Editing a nanobody against an AlpA family phage regulatory protein

The target was an AlpA family phage regulatory protein from Duganella.

Target sequence: MTTRPLTTKELLTPGRVLILRPQLLQKVPLSVRTIHDMEKRGEFPKHFTISPTKVAWDLAEVDAWIAERKASSGQARRPGHKKASS

Starting nanobody, numbered sequentially like the target: QVQLQESGGGLVQPGGSLRLSCAASGSISDIFSMGWYRQDPGKGRELVALIQSDGTTDYAGSVKGRFTISRDNAKNTVYLEMSSLKPEDTAVYYCNANRPLEPDVLLGFWGQGTQVTVSS

This is the structural model for those sequences.
Amino acid sequence: MTTRPLTTKELLTPGRVLILRPQLLQKVPLSVRTIHDMEKRGEFPKHFTISPTKVAWDLAEVDAWIAERKASSGQARRPGHKKASS
Amino acid sequence: QVQLQESGGGLVQPGGSLRLSCAASGSISDIFSMGWYRQDPGKGRELVALIQSDGTTDYAGSVKGRFTISRDNAKNTVYLEMSSLKPEDTAVYYCNANRPLEPDVLLGFWGQGTQVTVSS
């Protein structure tokens, strides 16, 4: 089973695409506890309650969070950093 | 594809009551969950109340006993009856509706928000 990309339906729909925890964990390989703690600290997109027993995340927010992490890790931003990467 | 039109917000004194309405239109036959969130400045949105298509409801602890969510299926409208309002209930209230898309994937729709101000 491959991590699935957004379908054409999802891309064409004007609403917000929300993903449940199984899909979240496929995109973000962190533990449930780690994600929970990060949400509490404001370091991860907050979930939405969609039923008494289910929560969901906004896919675009999750993807933006992933993109921010990739951009930060792909650029050395420490003091004294040479322009070798830029 | 789903439009949500909110109404009923306003200014009210502590202890007062308001009724919020949210009418859904468009591709709405498979909406399985509708509800209300609220947002204070500088905070994220938090659940206030939700209602599922089977009538199951859920409430934030801070509003239990004071707020009641209900649905008029003929009008595809949900209501939030708010009583015993307190200054801390002041927020922008957003209507939310959810449709299935794929297993473990949903489409969520949000209204524009309606201001509720409880001032003493």

All structures and outcomes here were computed rather than measured, with each design judged by its predicted interface.

The first variant applied G108→E to the starting nanobody, which served as the template, the best design so far. G108, in CDR3, formed a backbone hydrogen bond with R16 on a target strand. The predicted effect was negative. The glutamate kept that bond, added another to the target's G15, formed a salt bridge with R16 and touched L18, but the binder's Y37 lost contact with the target's F48. Fitting a side chain here may have disturbed the neighbouring packing by more than the salt bridge repaid.

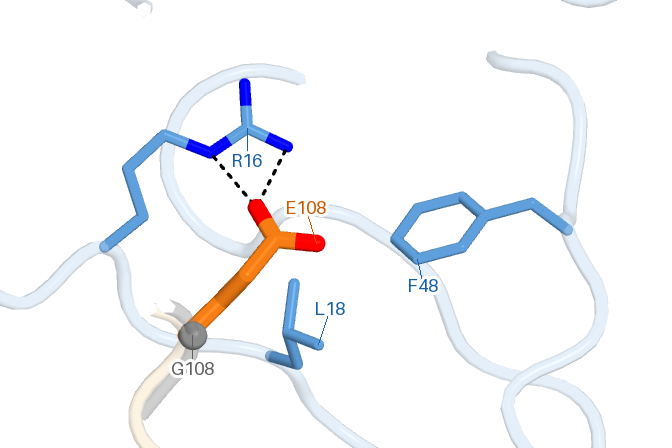
G108→E is shown with target residues R16, L18 and F48, with the old residue in gray, the new one in orange and the target's residues in blue. These views use one predicted model apiece and draw its polar contacts as dashes; the text counts only contacts that most of the models share.

L106→R changed a CDR3 leucine that bonded through its backbone to the target's L18 and rested its side chain against L20 and I50. The modelled interface deteriorated sharply, and the variant could not be placed reliably. A charged group probably fitted poorly between those nonpolar target residues.

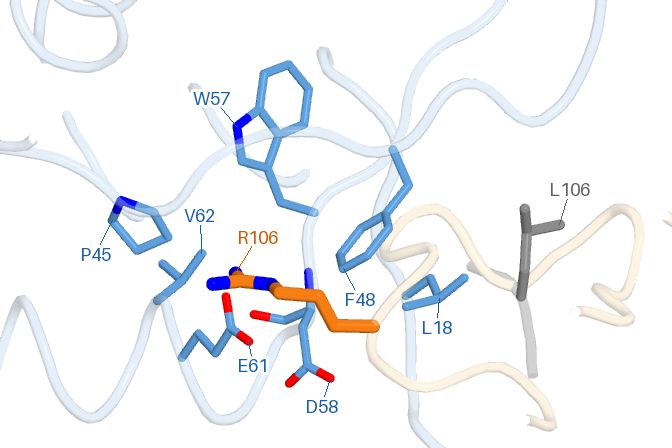
L106→R is laid onto the template's pose, with target residues including L18, F48 and W57.

G108→D put a shorter acidic side chain on the glycine bonded to the target's R16. The predicted effect was strongly negative, with no dependable binding pose. As with glutamate, a negative charge near an arginine did not seem to make up for losing glycine's small size and backbone freedom.

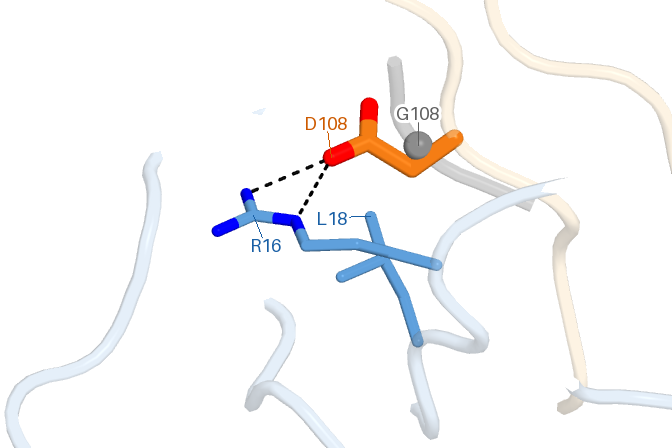
G108→D is shown with target residues R16 and L18.

D104→W replaced a CDR3 aspartate that made a backbone hydrogen bond with the target's L20 and lay against L20 and P22. The modelled interface held about level, and the template was kept. Tryptophan made the same contacts despite its very different size and chemistry, suggesting that this position contributed mainly through its backbone.

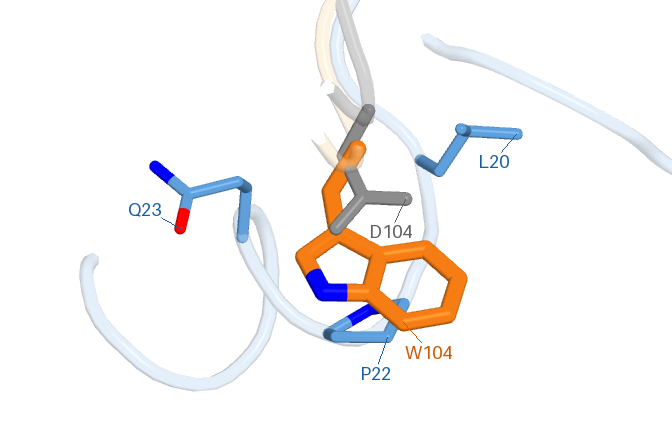
D104→W is shown with target residues L20, P22 and Q23.

L101→Y altered a CDR3 residue that had no consistent contact with the target. A large deterioration followed in the model, which gave no reliable pose. The contacts did not explain this, though the leucine may have helped to shape the loop.

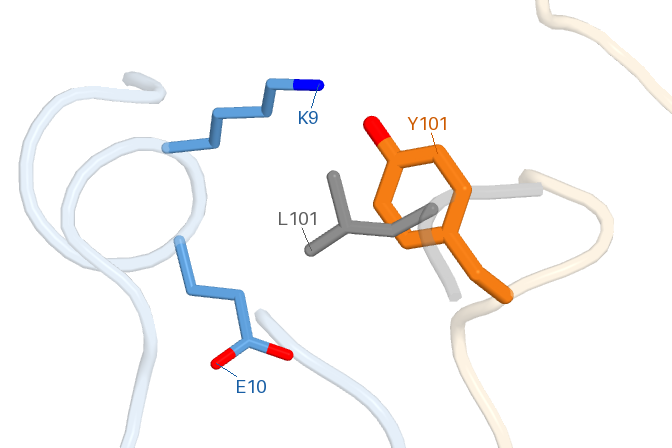
L101→Y is laid onto the template's pose, with target residues K9 and E10.

In L107→P, the edited CDR3 leucine had rested against V17 on the target strand. The predicted effect was strongly negative, and the placement of the nanobody became uncertain. Proline restricts the backbone and lacks an amide hydrogen, so it probably distorted a stretch in which both neighbours, the binder's L106 and G108, were hydrogen-bonded to that strand.

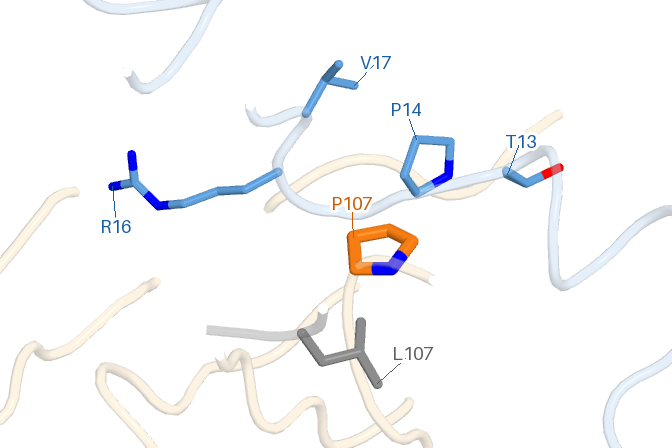
L107→P is shown with target residues T13, P14, R16 and V17.

S33→E moved to CDR1, where the serine formed a hydrogen bond with the backbone of the target's I50. The modelled interface deteriorated badly, leaving no trustworthy pose. Serine can bond to a backbone at close range, where a longer, charged side chain probably lacked room.

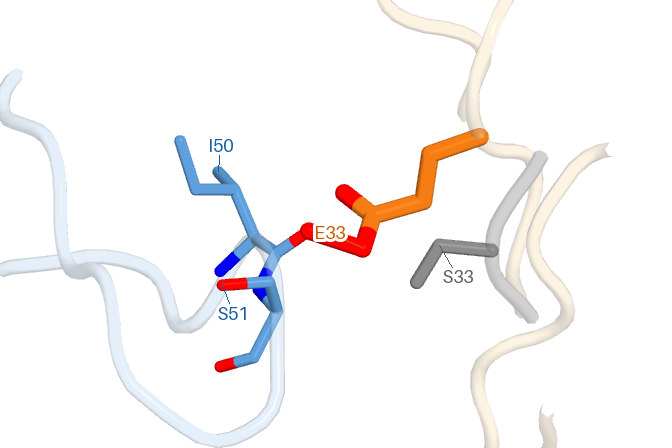
S33→E is shown with target residues I50 and S51.

D58→M changed a CDR2 aspartate that lay against P52 in a target loop. The predicted effect was positive, and this variant became the template. Methionine kept the P52 contact and also reached the target's T49, while the binder's F32 gained a contact with the target's I50. A flexible, nonpolar side chain likely suited the proline ring and the threonine methyl group better than a carboxylate, which is costly to shield from water.

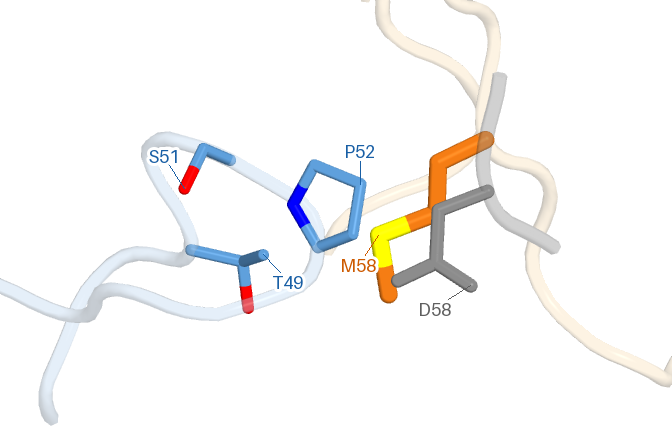
D58→M is shown with target residues T49, S51 and P52.

On the template carrying M58, V105→L lengthened a CDR3 valine that only grazed the target's V17, L18, I19 and Q23. The modelled interface deteriorated. Leucine settled against I19, and the binder's L101, D104 and L106 picked up contacts with the target's V17, Q23 and L18, respectively. However, D104 lost its backbone bond to the target's L20 and its packing with L20 and P22. The new contacts appeared to come at the expense of that part of the loop's grip.

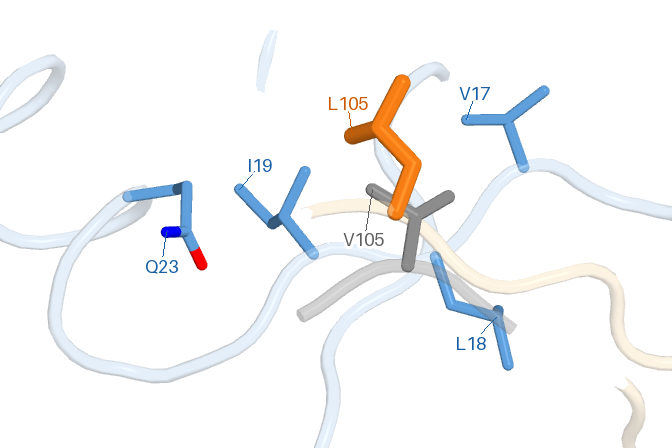
V105→L is shown with target residues V17, L18, I19 and Q23.

F109→I removed a CDR3 aromatic ring that lay over the target's P14 and G15. Here the predicted effect was negative. Isoleucine found no lasting contact, and although the binder's D104 and V105 gained contacts with the target's Q23, its Y37 and L107 lost theirs with F48 and V17. A flat ring probably covered the proline and glycine in a way that a shorter, branched side chain could not.

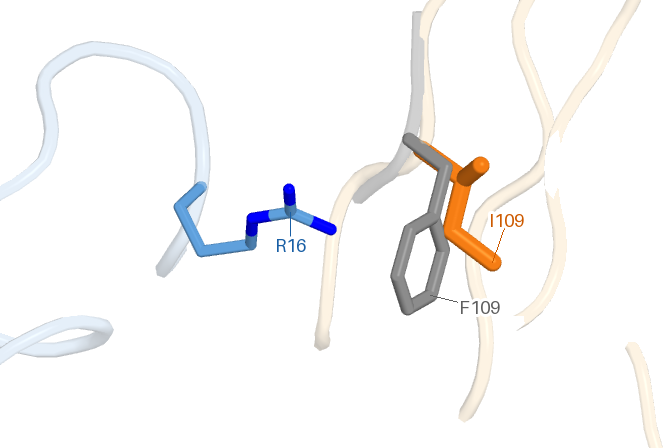
F109→I is shown with target residue R16, the template having been laid onto the new pose.

Q52→G took away a CDR2 side chain that leaned on the target's S51 and P52. The deterioration in the modelled interface was large. Glycine made no steady contact and the nanobody shifted on the target, suggesting that the glutamine had helped to fix its orientation.

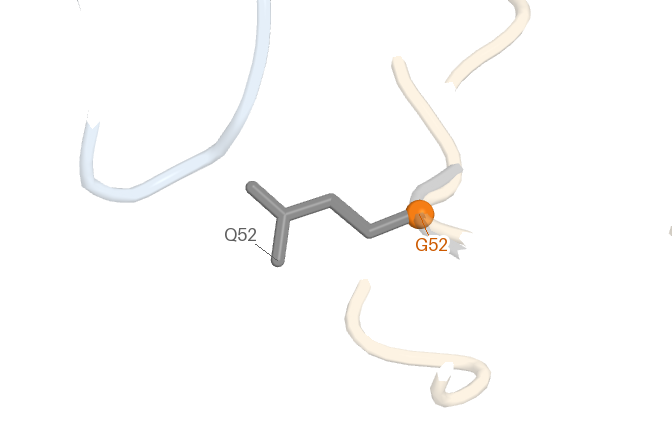
Q52→G is shown with the template laid onto the new pose and no target residue close enough to be drawn.

S33→R returned to the CDR1 serine, which in this template only brushed the target's I50. The predicted effect was strongly negative, and no convincing pose emerged. Since long side chains of either charge had now fared poorly, limited room or the cost of burying a charge seemed more likely explanations than the sign of the charge.

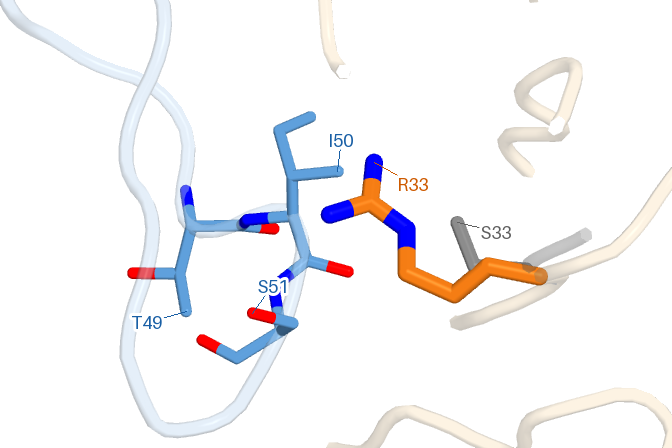
S33→R is laid onto the template's pose, with target residues T49, I50 and S51.

G108→Y placed an aromatic ring on the CDR3 glycine whose backbone bonded to the target's R16. The modelled interface deteriorated markedly. Tyrosine kept the backbone bond, touched the target's R16, L18 and F48, and formed a hydrogen bond with the target's D58, while the binder's F32 gained a contact with the target's S51. These gains did not explain the result. Together with the acidic variants, it suggested that the position depended on glycine's compactness or flexibility.

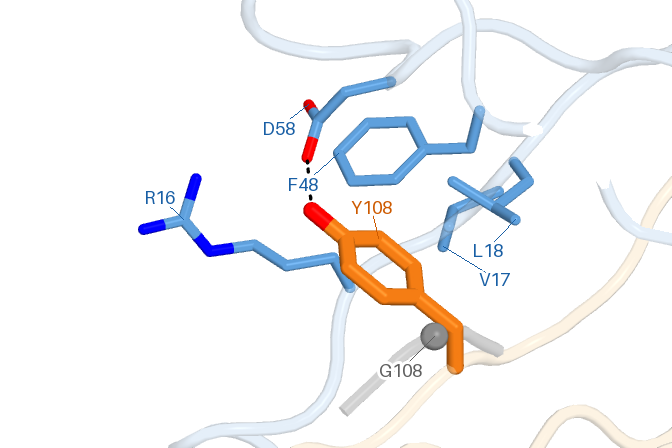
G108→Y is shown with target residues R16, V17, L18, F48 and D58.

L106→N swapped the leucine lying against the target's L20 and I50 for a polar residue of similar size. The predicted effect was again strongly negative, with no reliable placement. An amide has little to bond with on those hydrocarbon side chains, so nonpolar character appeared to matter beyond size alone.

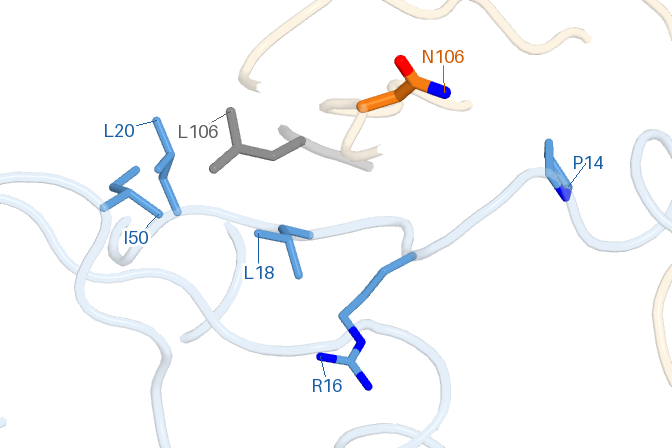
L106→N is shown with target residues P14, R16, L18, L20 and I50.

F32→W enlarged a CDR1 ring that rested on the target's I50. In the model, the interface deteriorated. Tryptophan touched both I50 and S51, and the binder's L106 gained packing with the target's L18, but the binder's Q52 lost its contact with S51. The bigger ring may have displaced a useful neighbour instead of filling empty space.

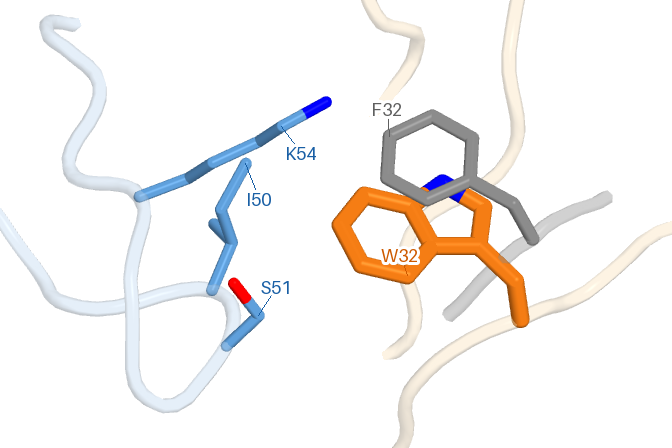
F32→W is shown with target residues I50, S51 and K54.

V105→T kept the branched shape of the valine that skimmed the target's V17, L18, I19 and Q23, but introduced a hydroxyl group. The predicted effect was negative. Threonine lay against I19 and the binder's L106 gained packing with L18, yet the binder's D104 lost its packing with the target's L20. Leucine had caused the same loss, so valine may have helped to hold its neighbour in position despite its own light contacts.

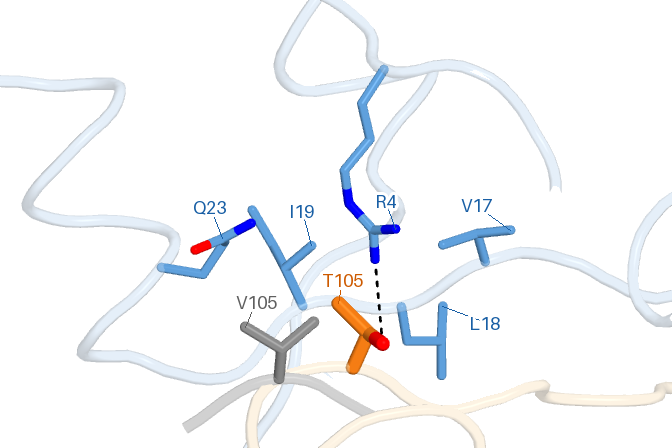
V105→T is shown with target residues R4, V17, L18, I19 and Q23.

L106→S put a small polar residue in place of the leucine that bonded to the backbone of the target's L18 and touched L20 and I50. The modelled interface deteriorated severely, and the pose was left uncertain. Serine could in principle make the same backbone bond, so the missing nonpolar bulk was the likelier cause.

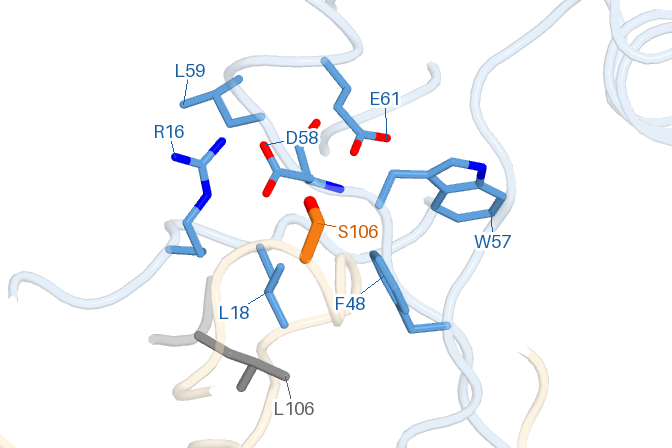
L106→S is laid onto the template's pose, with target residues including R16, L18, F48 and W57.

L106→F gave the same position, beside the target's L18, L20 and I50, an aromatic side chain. The modelled interface improved, and the variant became the template. Phenylalanine kept the backbone bond to L18 and the packing with L20 and I50, and extended to K54. The binder's F32 gained contacts with the target's S51 and K54, and its N98 with I50. The larger ring probably filled this site more completely while preserving the nonpolar character that arginine, asparagine and serine lacked.

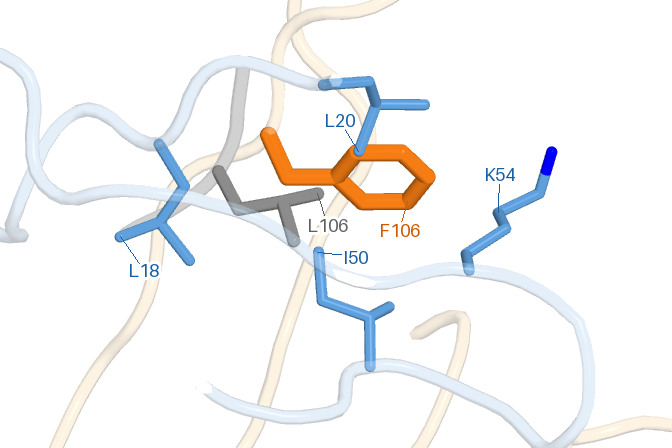
L106→F is shown with target residues L18, L20, I50 and K54.

The best design overall carried D58→M + L106→F. Its modelled interface was greatly improved over that of the starting nanobody and was predicted with confidence.

Final sequence: QVQLQESGGGLVQPGGSLRLSCAASGSISDIFSMGWYRQDPGKGRELVALIQSDGTTMYAGSVKGRFTISRDNAKNTVYLEMSSLKPEDTAVYYCNANRPLEPDVFLGFWGQGTQVTVSS

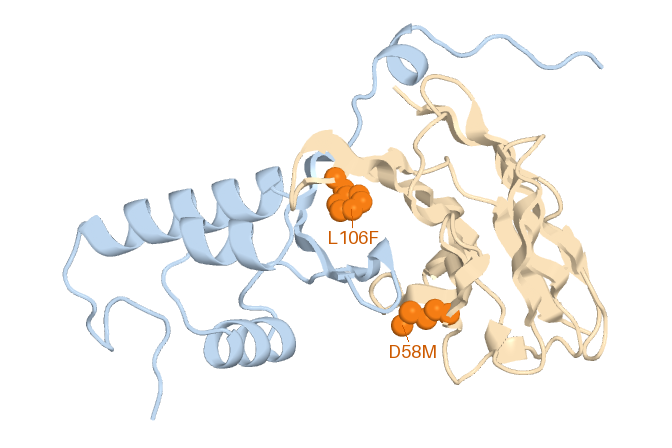
The whole final complex is shown with the target in pale blue, the binder in pale orange and the side chains of M58 and F106 as orange spheres.

Against this target, the predictions favored a CDR3 that ran alongside the strand, with binder positions 104, 106 and 108 forming backbone hydrogen bonds to the target's L20, L18 and R16. Position 106 called for a large nonpolar side chain against the target's L20 and I50, with phenylalanine the best tried. Position 108 did best as glycine, whereas 104 accepted aspartate or tryptophan. The binder's V105, L107 and F109 were best retained, as was L101 despite its lack of steady contact.

Around the target's F48 to K54, the predictions favored methionine at binder position 58, glutamine at 52, a small serine at 33 and phenylalanine at 32. The framework residues Y37, L47 and W110, along with L50 in CDR2, also touched this region but were never edited. The changes to avoid were polar or charged residues at 106, long charged ones at 33, proline at 107, added bulk at 108, and edits that won new contacts while loosening those of their neighbours.